User: The target is a phage tail assembly protein from Brevundimonas.

Target sequence: MSDTELQSGDDEAPAFERGVDDNGRAWVKVPLQRPLQRADNKYDHVIVRAPLGSDYQGTSLSAIHQADYNALCVVIPRITEPVIHKQDLQRMPSDDLAMISGEVVAFLYTRAQRRQLGLTE

Starting antibody Fv, numbered sequentially along each chain: VH: QVQLVQSGAEVKKPGASVKVSCKASGYTFTDYFIGWFRQAPGQGLEWIGDILLSLDIENYNEIFKGKATMTADTSTNTAYMELSSLRSEDTAVYYCSRHWFFRPPDYWGQGTLVTVSS VL: DIQMTQRPDSLSASVGDRVTMSCKSSQSLYSSFLRVYLLTWYQQKPGQPPKLLIYWASRRASGVPDRFSGSGSGTDFTFTISSLQPEDIATYYCQNYNIGSITFGQGTKVEIK

In silico complex, binder last:
């Protein structure tokens, strides 16, 4: 009945669909436990895209690595489709927040992303 | 079904090395962390490190840097943890596990006893 | 690193008793973004790997009986077995999670009289 599966906890998390767009920008499709409501539309997932250097403006990579509230609230709206605003994050279940923020942090670790941001070993 | 199956028990002399394997099945191996832990007889659990292949991430507990080396073979879905320069206090059961960011290990291997004795 | 201290080291109780144990962290385990405490409880029976019971301080893992519960905030956490069963003989561990850092308490051994 619900757009979300039974909450089975951590035992059976499915693999997320991933890809690269025509410009070489990585993306991941993150299913939502609770659909995101936009006017008359419900979204049972969001697309999270690899942040560009400009998406980090106003925050720090260290803060994002630690899942800092303010840092993630700055970056997430810039890289999600549909756009996830701060107000949406405040109402979002912790399971959905963990999946989205895990993917944002994961993008910091990619070799391509580290090179784009000028990070060295 | 998610399953992590580890290699069998090992007996080693001080100064030797040991390589423990952890074969994963029932999920996409490269998409989750494999964590490594140990538990000395009668003691608690100690984190060694973890690895996430899809993102080329390796994290080591500072205590194990230079002592433990984690690798993997994606063609066999098998993770490995090698300990070098073994000492008697390295005698422990070694575990592998699976986790994701912000989520604790949810599946564990059966454990591998490594005994270091003269 | 965050240090985790459990109390008591061991306890003995009768079948049907309410059992409570504590875990204290050296720092707050709160994630303001996730709005949860990153604190986990495991059960480990002799000769077996750990089994996940509770994550995020109070969320019961799938298939875990509802007699197991967790609570707490800040640095102070409690794990409760509401009615101890014979199969609950085990050592219980708390664990914190930070990216690139996982630490455990020393464990609380539970025995049945």
């Amino acid at each position: 009945m619900s757009d979300t599966e039974l909450q089975s906890g951590d035992d059976e998390a499915p693999a997320f669909e991933r890809g690269v767009d025509d410009n070489g920008r990585a993306w991941v499709k993150v299913p939502l436990q609770r659909p995101l409501q936009r006017a008359d539309n419900k979204y049972d997932h969001v697309i999270v895209r690899a942040p560009l250097g400009s998406d980090y403006q106003g925050t720090s990579l260290s803060a994002i690595h630690q899942a800092d509230y303010n840092a993630l609230c700055v970056v997430i709206p810039r890289i999600t489709e549909p756009v996830i605003h701060k107000q949406d994050l405040q109402r979002m279940p912790s399971d959905d927040l963990a999946m989205i923020s895990g993917e944002v942090v994961a993008f910091l670790y990619t070799r391509a992303q580290r090179r784009q941001l000028g990070l060295t070993e | 079904q998610v399953q992590l199956v580890q290699s069998g028990a090992e007996v080693k002399k001080p100064g030797a090395s040991v390589k423990v394997s952890c074969k994963a099945s029932g999920y996409t191996f490269t998409d989750y962390f494999i964590g490594w832990f140990r538990q000395a007889p009668g003691q608690g659990l100690e984190w060694i490190g973890d690895i996430l292949l899809s993102l080329d991430i390796e994290n080591y507990n500072e205590i194990f840097k230079g002592k433990a080396t984690m690798t993997a073979d994606t063609s066999t879905n098998t993770a490995y943890m090698e300990l070098s320069s073994l000492r008697s206090e390295d005698t422990a059961v070694y575990y592998c596990s699976r986790h994701w960011f912000f989520r604790p290990p949810d599946y564990w291997g059966q454990g591998t006893l490594v005994t270091v004795s003269s | 690193d965050i240090q985790m201290t459990q109390r008591p080291d061991s306890l003995s109780a009768s079948v049907g008793d309410r059992v409570t144990m504590s875990c204290k962290s050296s720092q707050s385990l709160y994630s303001s973004f996730l709005r949860v405490y990153l604190l986990t409880w495991y059960q480990q029976k002799p000769g077996q790997p750990p089994k996940l019971l509770i994550y995020w301080a109070s969320r019961r893992a799938s298939g875990v009986p509802d007699r197991f519960s967790g609570s707490g905030s800040g640095t102070d956490f409690t794990f409760t077995i509401s009615s101890l069963q014979p199969e609950d003989i085990a050592t219980y561990y708390c664990q914190n999670y930070n990216i690139g850092s996982i630490t455990f308490g020393q464990g609380t051994k539970v025995e049945i009289k």

All structures and effects on binding here are a model's predictions, presumably reasonable but not measured.

What does H:F102I do in the first round?

Model: The modelled interaction gets much weaker. H:Phe102, in CDR-H3, lies against the target's Ala67, Ser101 and Gly102, whereas the isoleucine variant cannot be placed reliably. A flat ring may suit these small residues better than a branched side chain.

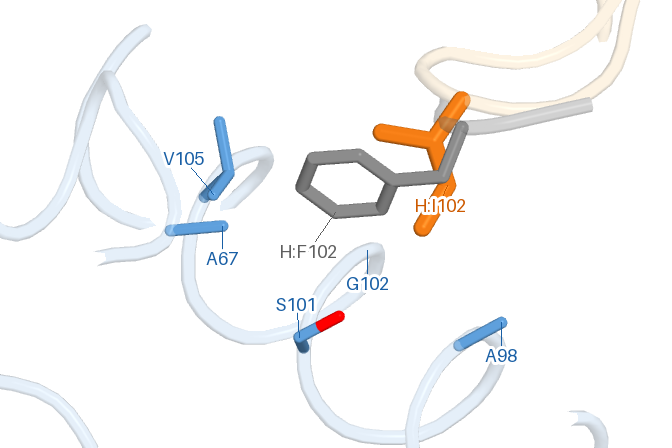
H:F102I, with the old side chain gray, the new one orange, and target residues including Ala67, Ser101 and Gly102 blue. Here and below, any dashes link polar atoms that lie close in one sampled model; the discussion ignores those that don't recur across predictions.

User: What about H:R98Q/L:R59Q?

Model: This is a poorer predicted binder. H:Arg98 only grazes the target's Asp11, while L:Arg59 in CDR-L2 forms a salt bridge with its Asp95. Losing that charge pair could matter, but the new pose is uncertain and neither substitution is tested alone.

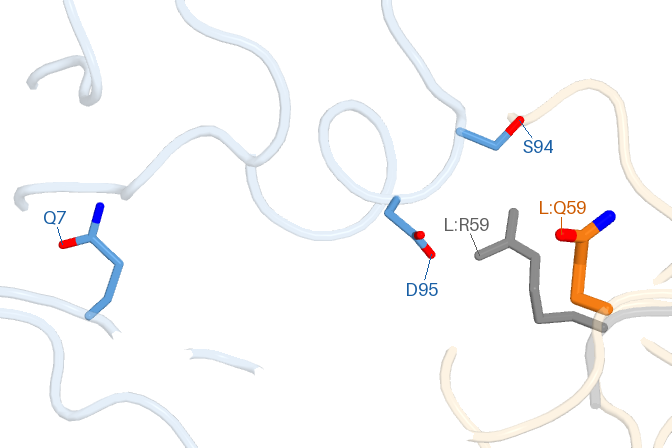
L:R59Q with target Gln7, Ser94 and Asp95.

User: And H:F102M/H:Y107R?

Model: The modelled interaction weakens. Of the ring's three target partners, H:Met102 keeps only Ser101, and H:Arg107 loses the tyrosine's contact with target Asp11. H:Trp100 gains packing on target Ala106, apparently too little to compensate. The starting design remains the incumbent.

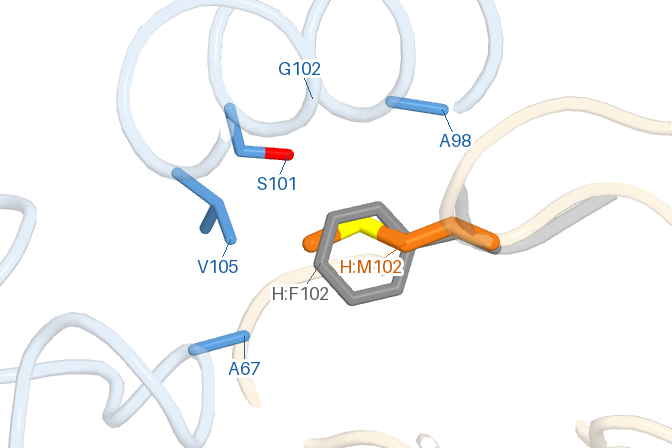
H:F102M with target Ala67, Ser101 and Gly102.

User: How does L:S32E fare?

Model: It is a better predicted binder and becomes the incumbent. The CDR-L1 serine hardly reaches the target's Tyr69, but glutamate packs against it. The benefit probably comes from length, since no salt bridge appears.

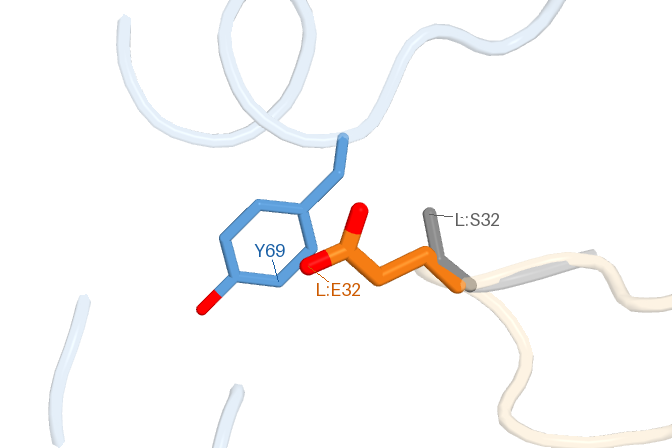
L:S32E with target Tyr69.

User: What happens with H:L55I/H:W100Y?

Model: The modelled interaction gets stronger, and both substitutions carry forward. In CDR-H2, H:Ile55 retains the leucine's contact with target Ala106. In CDR-H3, the tryptophan only brushes target Glu103, whereas H:Tyr100 hydrogen-bonds to it and packs on target Phe16.

Elsewhere, H:Asp31 gains a salt bridge to target Arg18 and H:Phe102 reaches target Ala98, while H:Phe101 loses target Val105. Tyrosine's ring and hydroxyl plausibly suit this mixed surface, though the credit belongs to the pair.

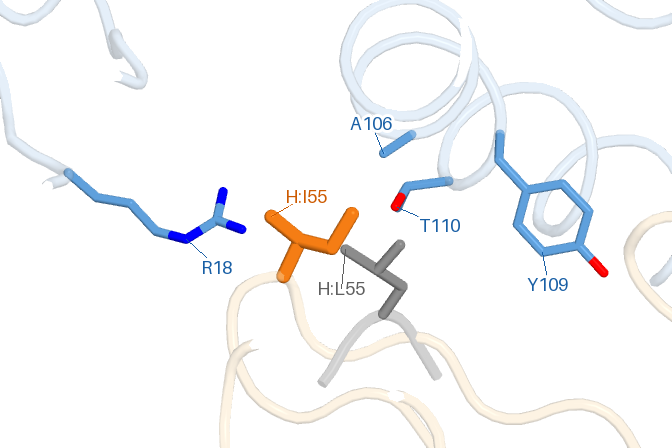
H:L55I with target Ala106, Tyr109 and Thr110.

User: What does H:D31N do?

Model: Predicted binding is about the same, so the incumbent stays. Asparagine at this CDR-H1 position keeps the packing on target Phe16 but gives up the salt bridge to Arg18, suggesting that the bridge contributes little.

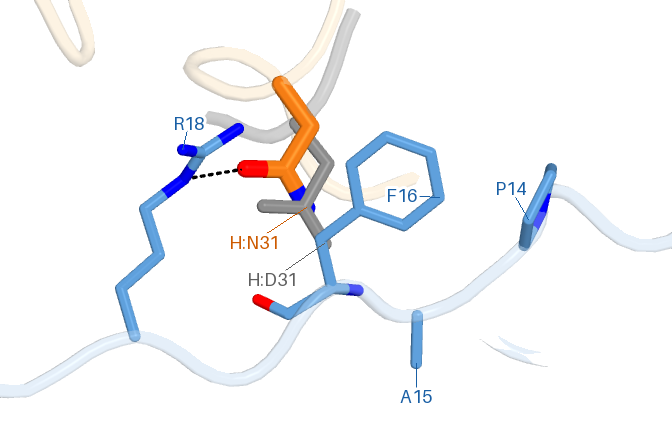
H:D31N with target Phe16 and Arg18.

User: And H:Y27D?

Model: The modelled interaction is essentially unchanged. The CDR-H1 tyrosine just skims target Ala13, and aspartate makes no lasting contact, so there seems little to lose.

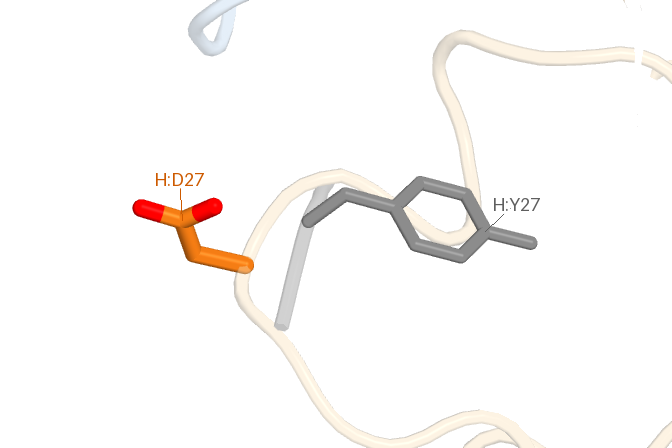
H:Y27D, with the old binder laid onto the new pose and no target residue close enough to draw.

User: What about H:D31S/L:F33G?

Model: The pair makes a poorer predicted binder. H:Ser31 loses target Phe16 and Arg18. In CDR-L1, L:Phe33 fills a largely hydrophobic target pocket formed by Tyr69, Leu72, Cys73, Ile76, Leu89, Leu97 and Ser101; glycine offers only a backbone hydrogen bond to Ala67.

The pose shifts, taking L:Glu32 off target Tyr69, while CDR-H3 gains contacts with target Val105 and Met99. The emptied pocket is the likely cost, although the serine may contribute.

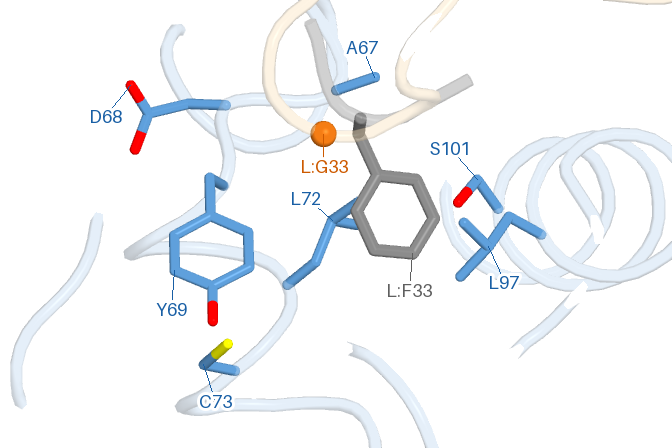
L:F33G with target Ala67, Tyr69, Leu72 and Leu97.

User: How does H:Y27F compare?

Model: Predicted binding holds level. Phenylalanine grazes target Ala13 as tyrosine does, so the hydroxyl appears dispensable. H:Tyr27 stays.

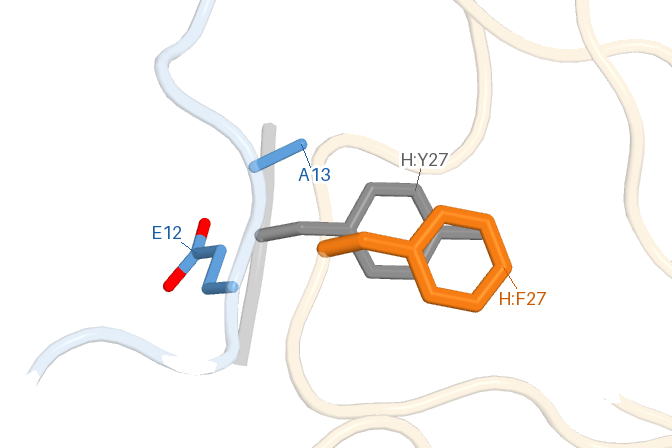
H:Y27F with target Glu12 and Ala13.

User: Next, H:S54I/L:F33E?

Model: The modelled interaction becomes far weaker. H:Ile54, in CDR-H2, reaches target Arg18, where serine has no stable contact. L:Glu33 keeps target Tyr69 and Leu72 and hydrogen-bonds to Ser101, but loses Cys73, Ile76, Leu89 and Leu97. L:Glu32 also leaves Tyr69. A charge in that greasy pocket is probably costly, though the isoleucine's share is unknown.

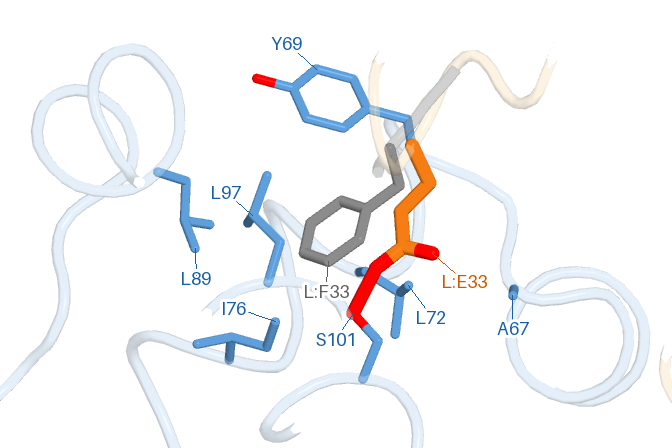
L:F33E with target Tyr69, Leu72, Leu97 and Ser101.

User: What does H:E58L change?

Model: Predicted binding is much the same. Neither side chain engages the target consistently from this CDR-H2 position, and the incumbent stands.

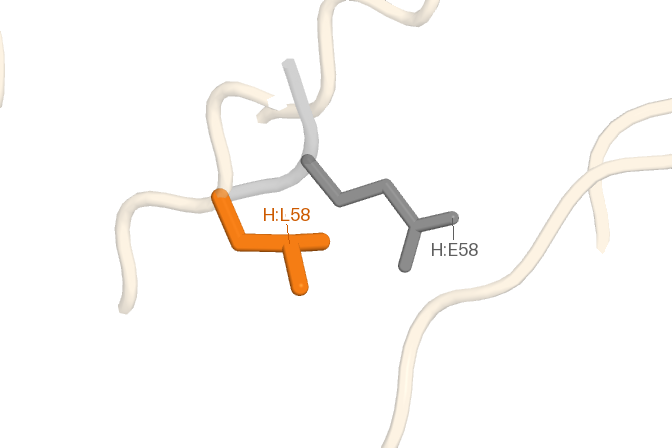
H:E58L, with no target residue near enough to draw.

User: And H:S54E?

Model: The modelled interaction stays about level. Like serine, glutamate finds no steady partner. H:Gln1 picks up target Asp11 without evident benefit, and the substitution is not kept.

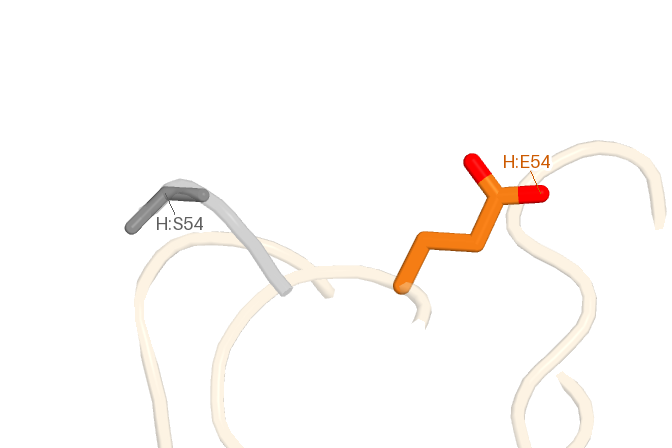
H:S54E, with the old binder overlaid on the new pose and no target residue within drawing range.

User: What about L:R35Y?

Model: It is a much poorer predicted binder. L:Arg35, in CDR-L1, hydrogen-bonds to the backbone of target Leu89 and Met92; tyrosine merely packs on Leu97. Arginine's long reach and multiple donors probably serve those backbone carbonyls in a way the rigid ring cannot.

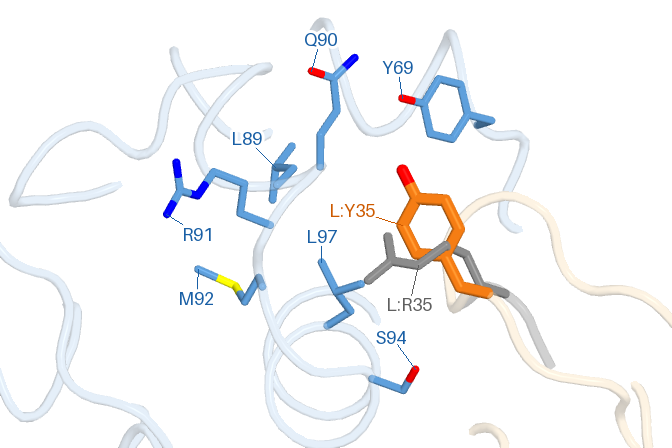
L:R35Y with target Leu89, Met92 and Leu97.

User: How does H:T28L/L:G100N turn out?

Model: The modelled interaction is weaker, so the incumbent remains. H:Leu28 loses the threonine's faint contact with target Ala15. In CDR-L3, L:Asn100 brushes target His65 and Tyr109, where glycine has no regular contact. These marginal changes do not explain the decline.

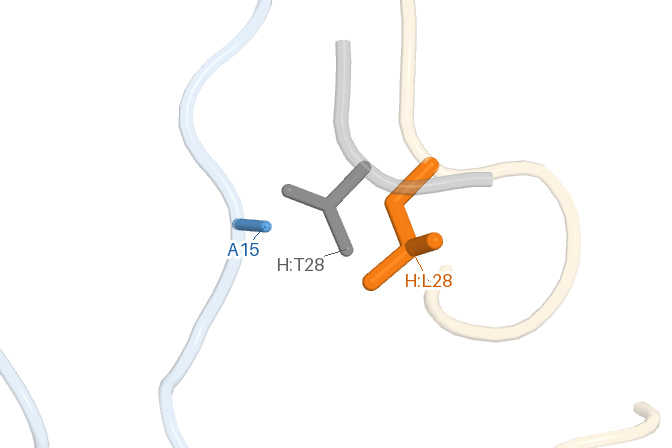
H:T28L with target Ala15.

User: And H:S54R/L:N98T?

Model: This gives a better predicted binder, the new incumbent. Where serine has no partner, H:Arg54 forms a salt bridge with target Glu103 and packs on Arg18, despite their like charges. L:Thr98 in CDR-L3, like the asparagine, makes no steady target contact. The bridge is a plausible cause, but an indirect effect of the threonine cannot be excluded.

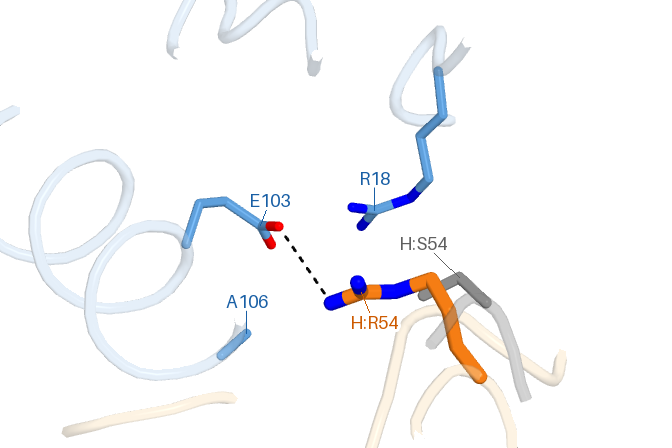
H:S54R with target Arg18, Glu103 and Ala106.

User: What does L:S31N/L:G100T do?

Model: Predicted binding hardly moves, and neither substitution is kept. The original residues have no firm contacts, and the replacements add only glancing ones: L:Asn31 with target Ala67, and L:Thr100 with target His65.

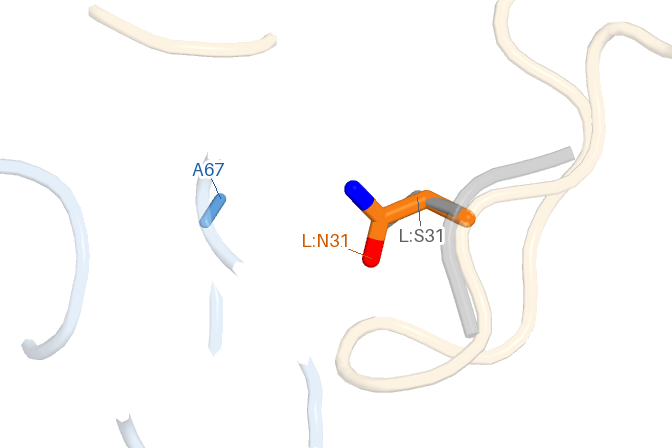
L:S31N with target Ala67.

User: Which design is best overall?

Model: The one carrying H:S54R/H:L55I/H:W100Y/L:S32E/L:N98T. It is a far better predicted binder than the start, with a confidently modelled interface.

Its sequence is: VH: QVQLVQSGAEVKKPGASVKVSCKASGYTFTDYFIGWFRQAPGQGLEWIGDILLRIDIENYNEIFKGKATMTADTSTNTAYMELSSLRSEDTAVYYCSRHYFFRPPDYWGQGTLVTVSS VL: DIQMTQRPDSLSASVGDRVTMSCKSSQSLYSEFLRVYLLTWYQQKPGQPPKLLIYWASRRASGVPDRFSGSGSGTDFTFTISSLQPEDIATYYCQNYTIGSITFGQGTKVEIK

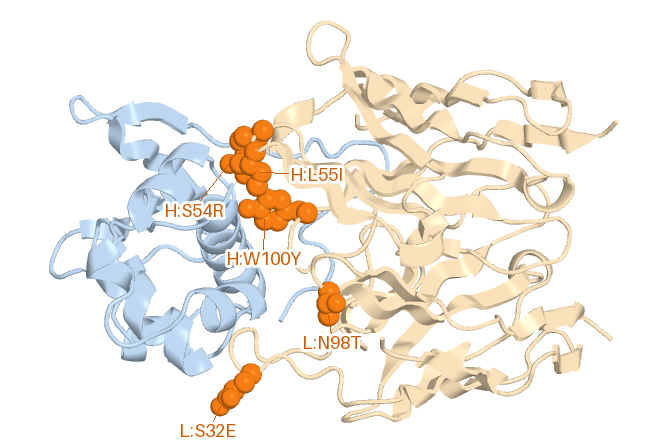
The whole final complex, target pale blue and binder pale orange, with side chains that differ from the start as orange spheres.

User: What does this target want from a binder?

Model: The predictions favor aromatic packing on its helices, supported by well-placed polar contacts. L:Phe33 fills the target pocket around Leu72, Ile76 and Leu97, and H:Phe102 covers target Ala67, Ala98, Ser101 and Gly102. Every variant replacing either ring is a poorer predicted binder, though only H:F102I is tested alone. L:Arg35 supplies hydrogen bonds to the target backbone at Leu89 and Met92, and L:Arg59 and H:Arg103 supply positive charge at target Asp95.

Around that core, the favored designs have a longer side chain, L:Glu32, against target Tyr69, and H:Tyr100 and H:Arg54 meeting target Glu103. H:Ile55, H:Ile57 and H:Phe101 provide hydrophobic cover along the target's Gly102 to Thr110 stretch, as L:Leu34 and L:Trp56 do near its Ala98.

The substitutions tried at H:27 and H:58 make little predicted difference, as does removing the charge at H:31. The predictions argue against glycine or an acid at L:33, aliphatic replacements at H:102, and trading the hydrogen bonds of L:Arg35 for aromatic bulk.